User: What surface does my minibinder cover on this phage head-tail adaptor from Hungatella?

Target: MRNDICVLITPVPEGIEITPHETEVFCEIKSVVRSEFFAAYGVGLTPKLTININPDDYKVCIKTIGNQKYRPSQIRYDGELFTIIRAFQKNIGEMEITVR

Starting binder: SEELVERGFELLERLAREDPELGGHLAQAFHVGESPDPALKREALEAAGRAVEEAARRASPEDARRYRRIFEALEEGYETGDYEPFVEELE

In silico complex, binder last:
């Protein structure tokens, strides 16, 4: 059940500046999948956390300016800022976001 | 699909046991293929390409051809979004 809250952050170019568009969403924090594999064979992009959100909420965070789409690149959770390294839709109801 | 991803990592673990650098870099590139960050994807794919060529230089001609086919399938996955050929080449 999604009973936690995080903020997805989409960097949007607006003129000469980049504006972070922040969207608060419900989420569920999950264990890092394949943590033993990455501990043994990781080469630099080791996941720290997996965050599960509704795919519809993820799509709301994508900002379209003209013909360009800008996807979320960061998540703030529990006061900490994470970089998104993977956003994967597992099924119709689950978006699995992996961060470092 | 989630099942395809799971199978891919099972096969990548077998490869990584034989060649940790090759397996690790291919796995990283496979994992971040769904990244929203184009620079991160490009860097991961380029690093995988370098690992493939390094492994191919030390390998038999047969293994070198296999490693290159695996990498080509991964590149195709990046372009099409379909990683089934990549997983098939790992088998």
């Amino acid at each position: 059940m999604r009973n936690d809250i995080c903020v997805l952050i989409t960097p949007v170019p607006e003129g000469i500046e980049i504006t972070p568009h922040e969207t608060e969403v419900f989420c569920e924090i999950k264990s890092v999948v394949r943590s033993e594999f990455f501990a043994a064979y990781g080469v630099g992009l080791t996941p720290k956390l997996t965050i599960n959100i509704n795919p519809d909420d993820y799509k709301v965070c994508i900002k379209t300016i003209g013909n360009q789409k800008y996807r979320p690149s960061q998540i703030r959770y529990d006061g900490e800022l994470f970089t998104i390294i993977r956003a994967f839709q597992k099924n119709i109801g689950e978006m699995e976001i992996t961060v470092r | 699909s989630e099942e395809l991803v799971e199978r891919g990592f099972e096969l990548l673990e077998r490869l990584a046991r034989e060649d940790p650098e090759l397996g690790g870099h291919l796995a990283q590139a496979f994992h971040v293929g769904e990244s929203p960050d184009p620079a991160l994807k490009r860097e991961a794919l380029e690093a995988a390409g370098r690992a493939v060529e390094e492994a191919a230089r030390r390998a038999s001609p047969e293994d070198a051809r296999r490693y290159r086919r695996i990498f080509e399938a991964l590149e195709e996955g990046y372009e099409t979004g379909d990683y089934e050929p990549f997983v098939e080449e790992l088998e």

Expert: It covers the target's helical Phe37, Phe38 and Tyr41, nearby loop residues including Arg34, Val43 and Leu45, and a strand running from Ile84 to Lys90. All structures and outcomes here come from computation, with nothing measured in an assay. Each candidate is built on and compared with the reference, the best design so far.

User: What happens with binder Phe9 to Lys?

Expert: Phe9, in helix 1, rests against target Arg34, Phe37 and Phe38. Predicted affinity decreases sharply, and no reliable pose emerges. Lysine probably sacrifices aromatic packing while bringing positive charge near that arginine.

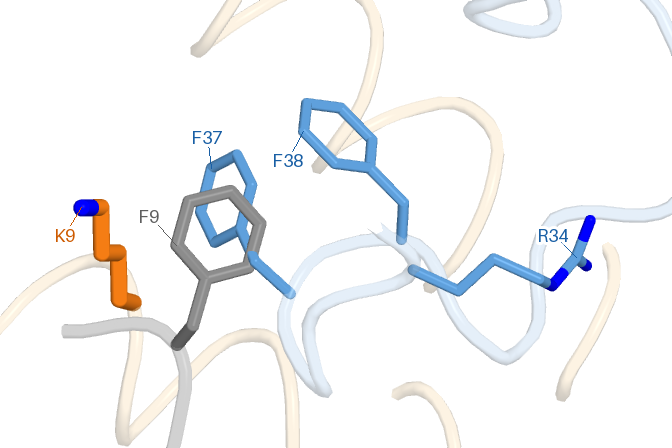
Binder Phe9 to Lys, with the old side chain gray, the new one orange, and target Arg34, Phe37 and Phe38 blue. Here and below, any dashes link polar atoms that lie close in one sampled model; the text counts only contacts that most of the models share.

User: And binder Gly24 to Trp?

Expert: This helix 2 glycine grazes target Tyr41 and Val43. There is a large decrease in predicted affinity. The binder's placement becomes uncertain, perhaps because tryptophan cannot fit where the helix approaches so closely.

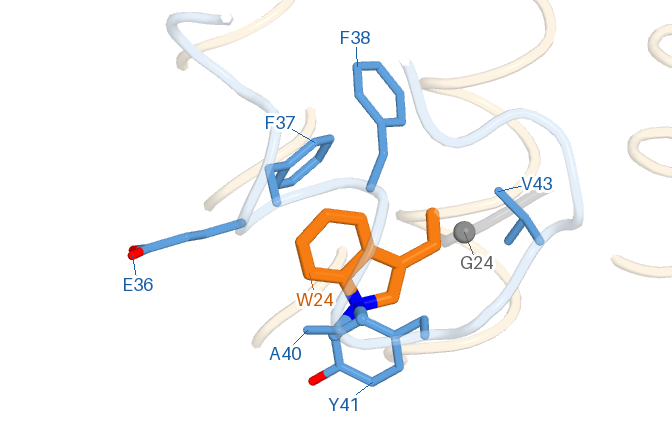
Gly24 to Trp near target Phe37, Tyr41 and Val43.

User: What about Glu34 to Lys with Leu40 to Asp?

Expert: Binder Glu34, ending helix 2, touches target Phe88 and shares a backbone hydrogen bond with Ala87. Binder Leu40, in helix 3, meets target Leu45 and Ile85. Predicted affinity decreases greatly, leaving no dependable pose. Charge reversal or a carboxylate on a greasy patch could be responsible.

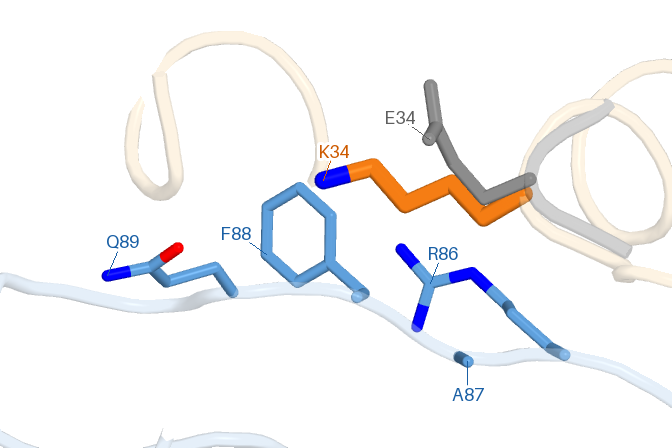
Glu34 to Lys, overlaid on the reference pose, beside target Ala87 and Phe88.

User: Binder Glu34 to Tyr?

Expert: Replacing that glutamate beside target Ala87 and Phe88 leaves predicted affinity about the same, so the reference stays. Tyrosine keeps both contacts and, along with binder Pro36, reaches target Arg86, without evident benefit.

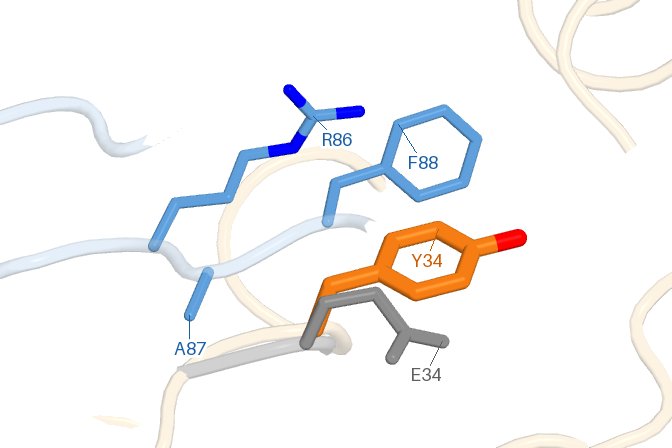
Glu34 to Tyr with target Arg86, Ala87 and Phe88.

User: Binder Glu34 to Leu?

Expert: From the same contacts with target Ala87 and Phe88, predicted affinity decreases steeply. No trustworthy pose explains why. Since glutamate and tyrosine both fit, leucine's shape or lack of a polar tip may matter.

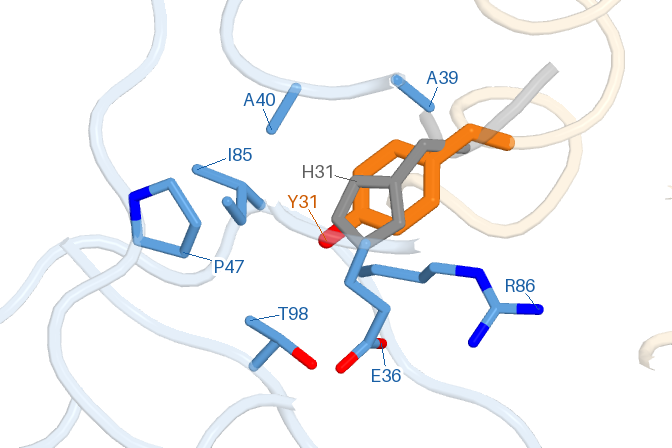
Gly24 to Arg and His31 to Tyr are paired in the next candidate, with His31 to Tyr shown near target Ile85, Arg86 and Thr98.

User: How does Gly24 to Arg with His31 to Tyr fare?

Expert: Binder Gly24 skims target Tyr41 and Val43. Binder His31, also in helix 2, sits among target Phe38, Ile85, Arg86 and Thr98, its backbone hydrogen-bonded to Arg86. Predicted affinity decreases heavily, and the pose is unresolved. Either larger side chain might crowd the interface.

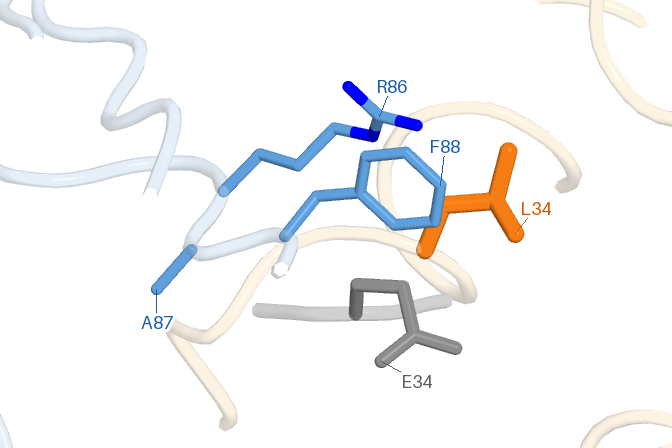
The earlier Glu34 to Leu substitution, overlaid on the reference pose, beside target Arg86, Ala87 and Phe88.

User: And His31 to Tyr with Pro36 to Asp?

Expert: Binder His31 occupies the site just described, while the binder's loop residue Pro36 leans on target Arg71 and Ile84. Predicted affinity decreases. Without a credible pose, a poor tyrosine fit cannot be separated from lost proline packing.

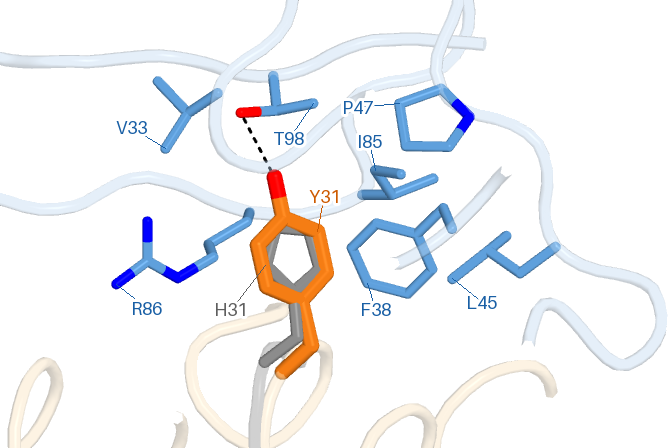
His31 to Tyr among target Phe38, Leu45, Arg86 and Thr98.

User: Binder His31 to Thr?

Expert: Histidine contacts target Phe38, Ile85, Arg86 and Thr98. Predicted affinity is essentially unchanged, and the reference stands. Threonine touches target Phe38 and Leu45 and keeps the backbone bond, though binder Phe9 loses target Phe38 and binder Leu40 loses target Leu45. A ring appears optional here.

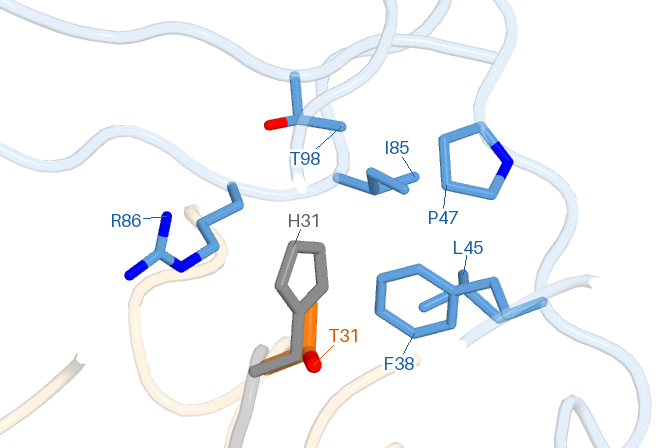
His31 to Thr with target Phe38, Leu45 and Arg86.

User: What does binder Ala27 to Phe do?

Expert: Ala27, in helix 2, touches only target Phe37. Predicted affinity increases greatly, making this the reference. The ring contacts target Arg34, Phe37 and Phe38, probably filling space that alanine leaves empty. Binder Glu6 and Glu13 gain salt bridges to target Arg34, while binder Phe9 trades target Phe38 for Arg86.

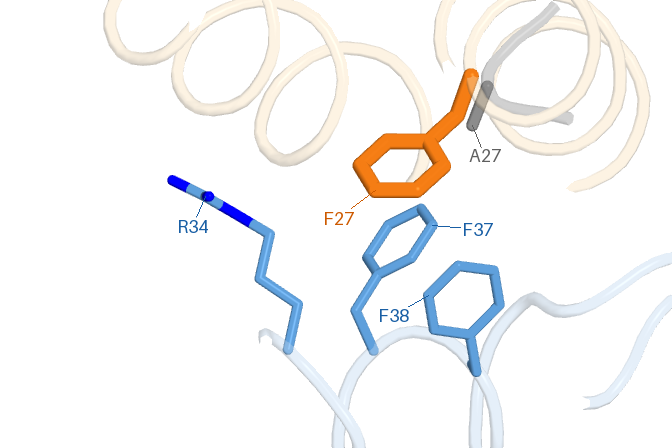
Ala27 to Phe beside target Arg34, Phe37 and Phe38.

User: Binder Glu2 to Asp?

Expert: Glu2, in helix 1, lies against target Lys90 and forms a salt bridge with it. Predicted affinity holds roughly steady, and Glu2 stays. Aspartate keeps the contact without the bridge, suggesting that the bridge contributes little.

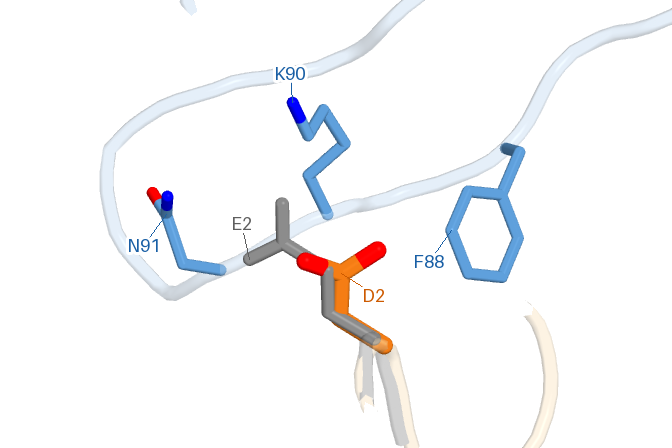
Glu2 to Asp near target Phe88, Lys90 and Asn91.

User: What about His31 to Phe with Glu34 to Tyr?

Expert: Binder His31 still meets target Phe38, Ile85, Arg86 and Thr98. Binder Glu34 touches target Phe88, with backbone bonds to Ala87 and Arg71. Predicted affinity increases, and both substitutions join the reference.

Phe31 exchanges target Ile85 for Leu45, and Tyr34 retains target Ala87 and Phe88. The backbone bonds from binder positions 34 and 35 to target Arg71 disappear, as does binder Arg17's contact with target Tyr41. Better hydrophobic packing by Phe31 is plausible, given the earlier neutral Tyr34, but Phe31 is not tested alone.

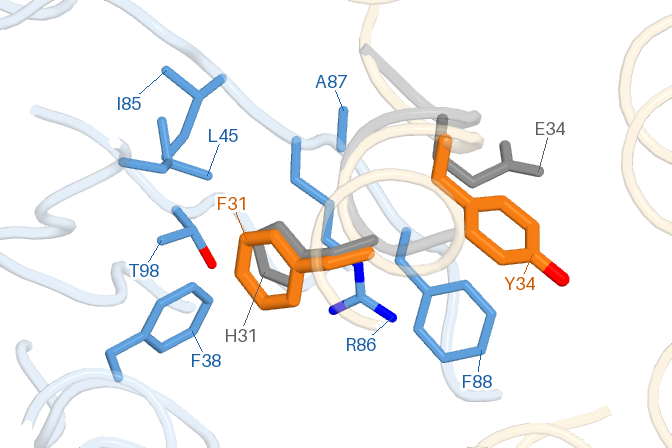
His31 to Phe and Glu34 to Tyr with target Phe38, Leu45, Arg86 and Phe88.

User: Phe27 to Ile with Phe31 to Asn?

Expert: These binder rings share target Phe38, the first also covering Arg34 and Phe37, the second Leu45, Arg86 and Thr98. A large decrease in predicted affinity follows, with no convincing pose. Removing both probably strips away central packing, though their separate shares are unknown.

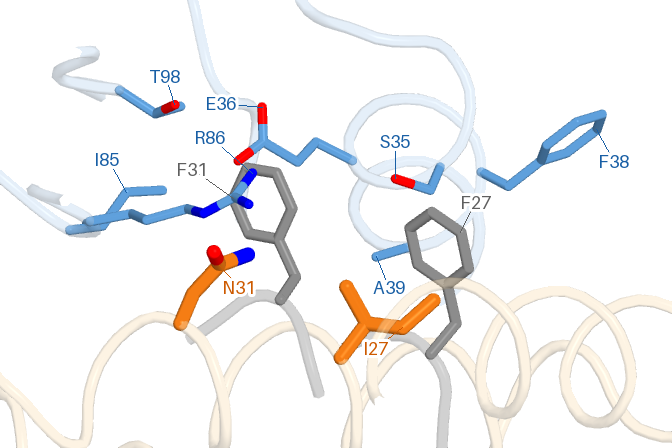
Phe27 to Ile and Phe31 to Asn near target Phe38, Arg86 and Thr98.

User: Binder Ser35 to Phe?

Expert: This loop serine hydrogen-bonds to the backbone of target Ile85. Predicted affinity decreases sharply, and the binder cannot be placed confidently. Phenylalanine lacks the hydroxyl and may also be too bulky.

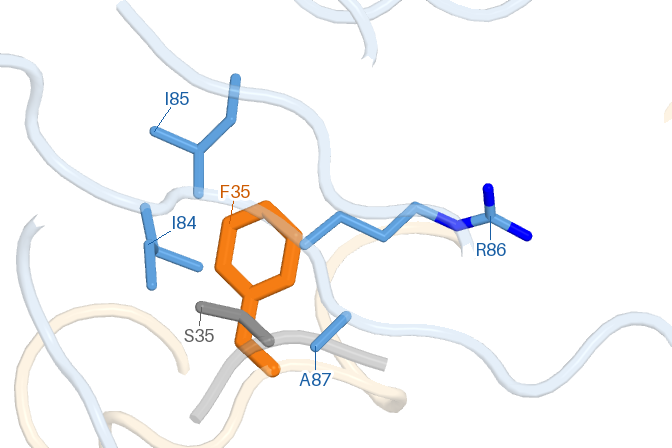
Ser35 to Phe alongside target Ile84, Ile85 and Arg86.

User: And binder Leu40 to Tyr?

Expert: In the reference, Leu40 contacts target Ile85. Predicted affinity decreases greatly. Tyrosine adds packing against target Leu45 and a hydrogen bond to Arg100, but Leu45 loses its bond to binder Gln28 and its contact with binder Phe31. The larger ring may displace more valuable interactions.

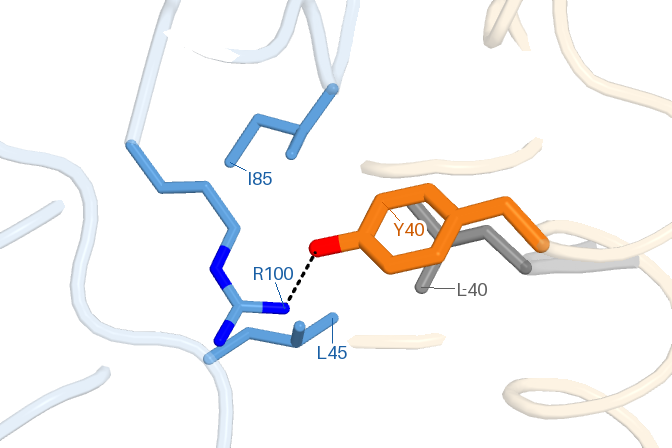
Leu40 to Tyr with target Leu45, Ile85 and Arg100.

User: Phe27 to Ala with Gln28 to Phe?

Expert: Binder Phe27 covers target Arg34, Phe37 and Phe38. Its neighbor Gln28 touches target Val43 and Leu45, bonding to the latter's backbone. Predicted affinity decreases steeply. The pose shifts, putting Ala27 against target Phe38 and Ala39, and Phe28 against target Ala39, Ala40, Val43 and Leu45. Binder Glu6 and Phe9 lose target Arg34. Losing the ring, the hydrogen bond or both could explain this.

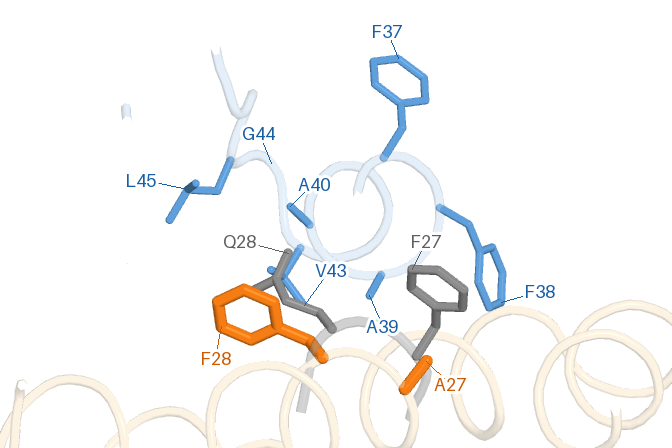
Phe27 to Ala and Gln28 to Phe near target Phe38, Ala39, Val43 and Leu45.

User: Binder Val32 to Glu?

Expert: Val32, in helix 2, only brushes target Leu45 and Ile85. The decrease in predicted affinity is large. Glutamate contacts target Leu45, which loses its bond to binder Gln28, although binder Arg17 regains target Tyr41. A charge probably suits this nonpolar spot poorly.

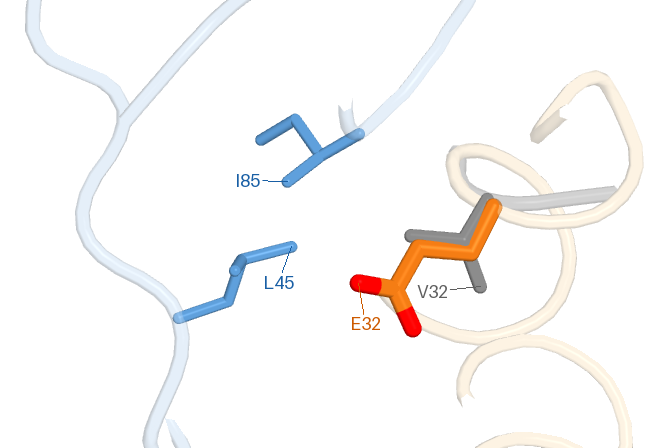
Val32 to Glu beside target Leu45 and Ile85.

User: Binder Phe27 to Trp?

Expert: Phe27 nestles against target Arg34, Phe37 and Phe38. With tryptophan, predicted affinity decreases. The partners are identical, so contacts alone do not explain it; the bigger ring may fit less comfortably.

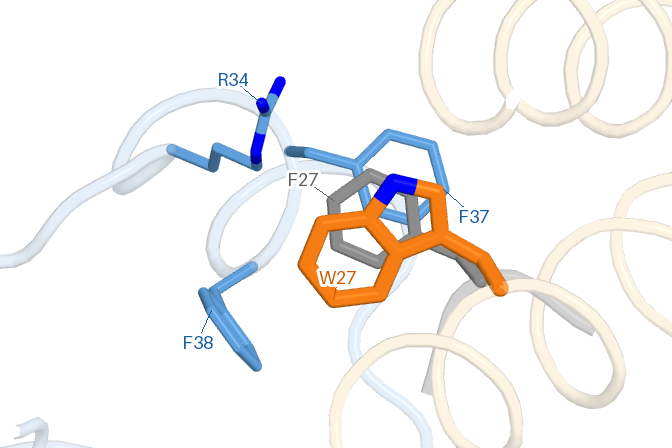
Phe27 to Trp with target Arg34, Phe37 and Phe38.

User: Which design comes out best?

Expert: The one carrying Ala27 to Phe, His31 to Phe and Glu34 to Tyr. Its interface is confidently modelled, and its predicted affinity is far above the starting binder's.

Final binder: SEELVERGFELLERLAREDPELGGHLFQAFFVGYSPDPALKREALEAAGRAVEEAARRASPEDARRYRRIFEALEEGYETGDYEPFVEELE

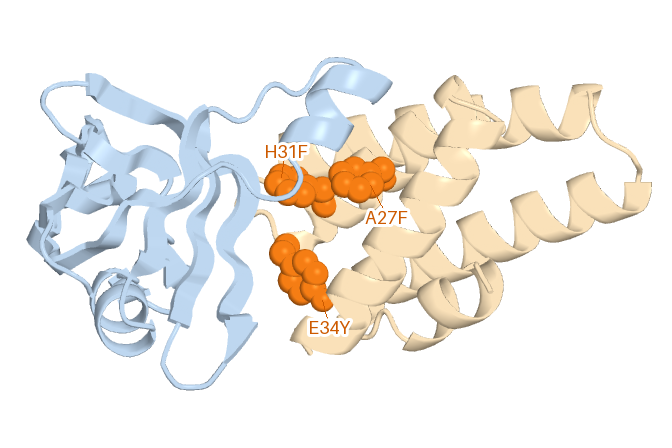
The final complex, with the target pale blue, the binder pale orange and the substituted side chains as orange spheres.

User: So what does this target want from a binder?

Expert: The predictions favor phenylalanines at binder positions 9 and 27 around target Arg34, Phe37 and Phe38, with binder Glu6 and Glu13 pairing with that arginine. They also favor binder Phe31 alongside Tyr34, and keeping binder Gln28 and Ser35 hydrogen-bonded to the target's backbone.

Binder position 2 accepts either acid, and position 34 accepts glutamate or tyrosine but not leucine. The predictions argue against bulk at binder positions 24 and 35, lysine at 9, glutamate at 32, tryptophan at 27 and tyrosine at 40.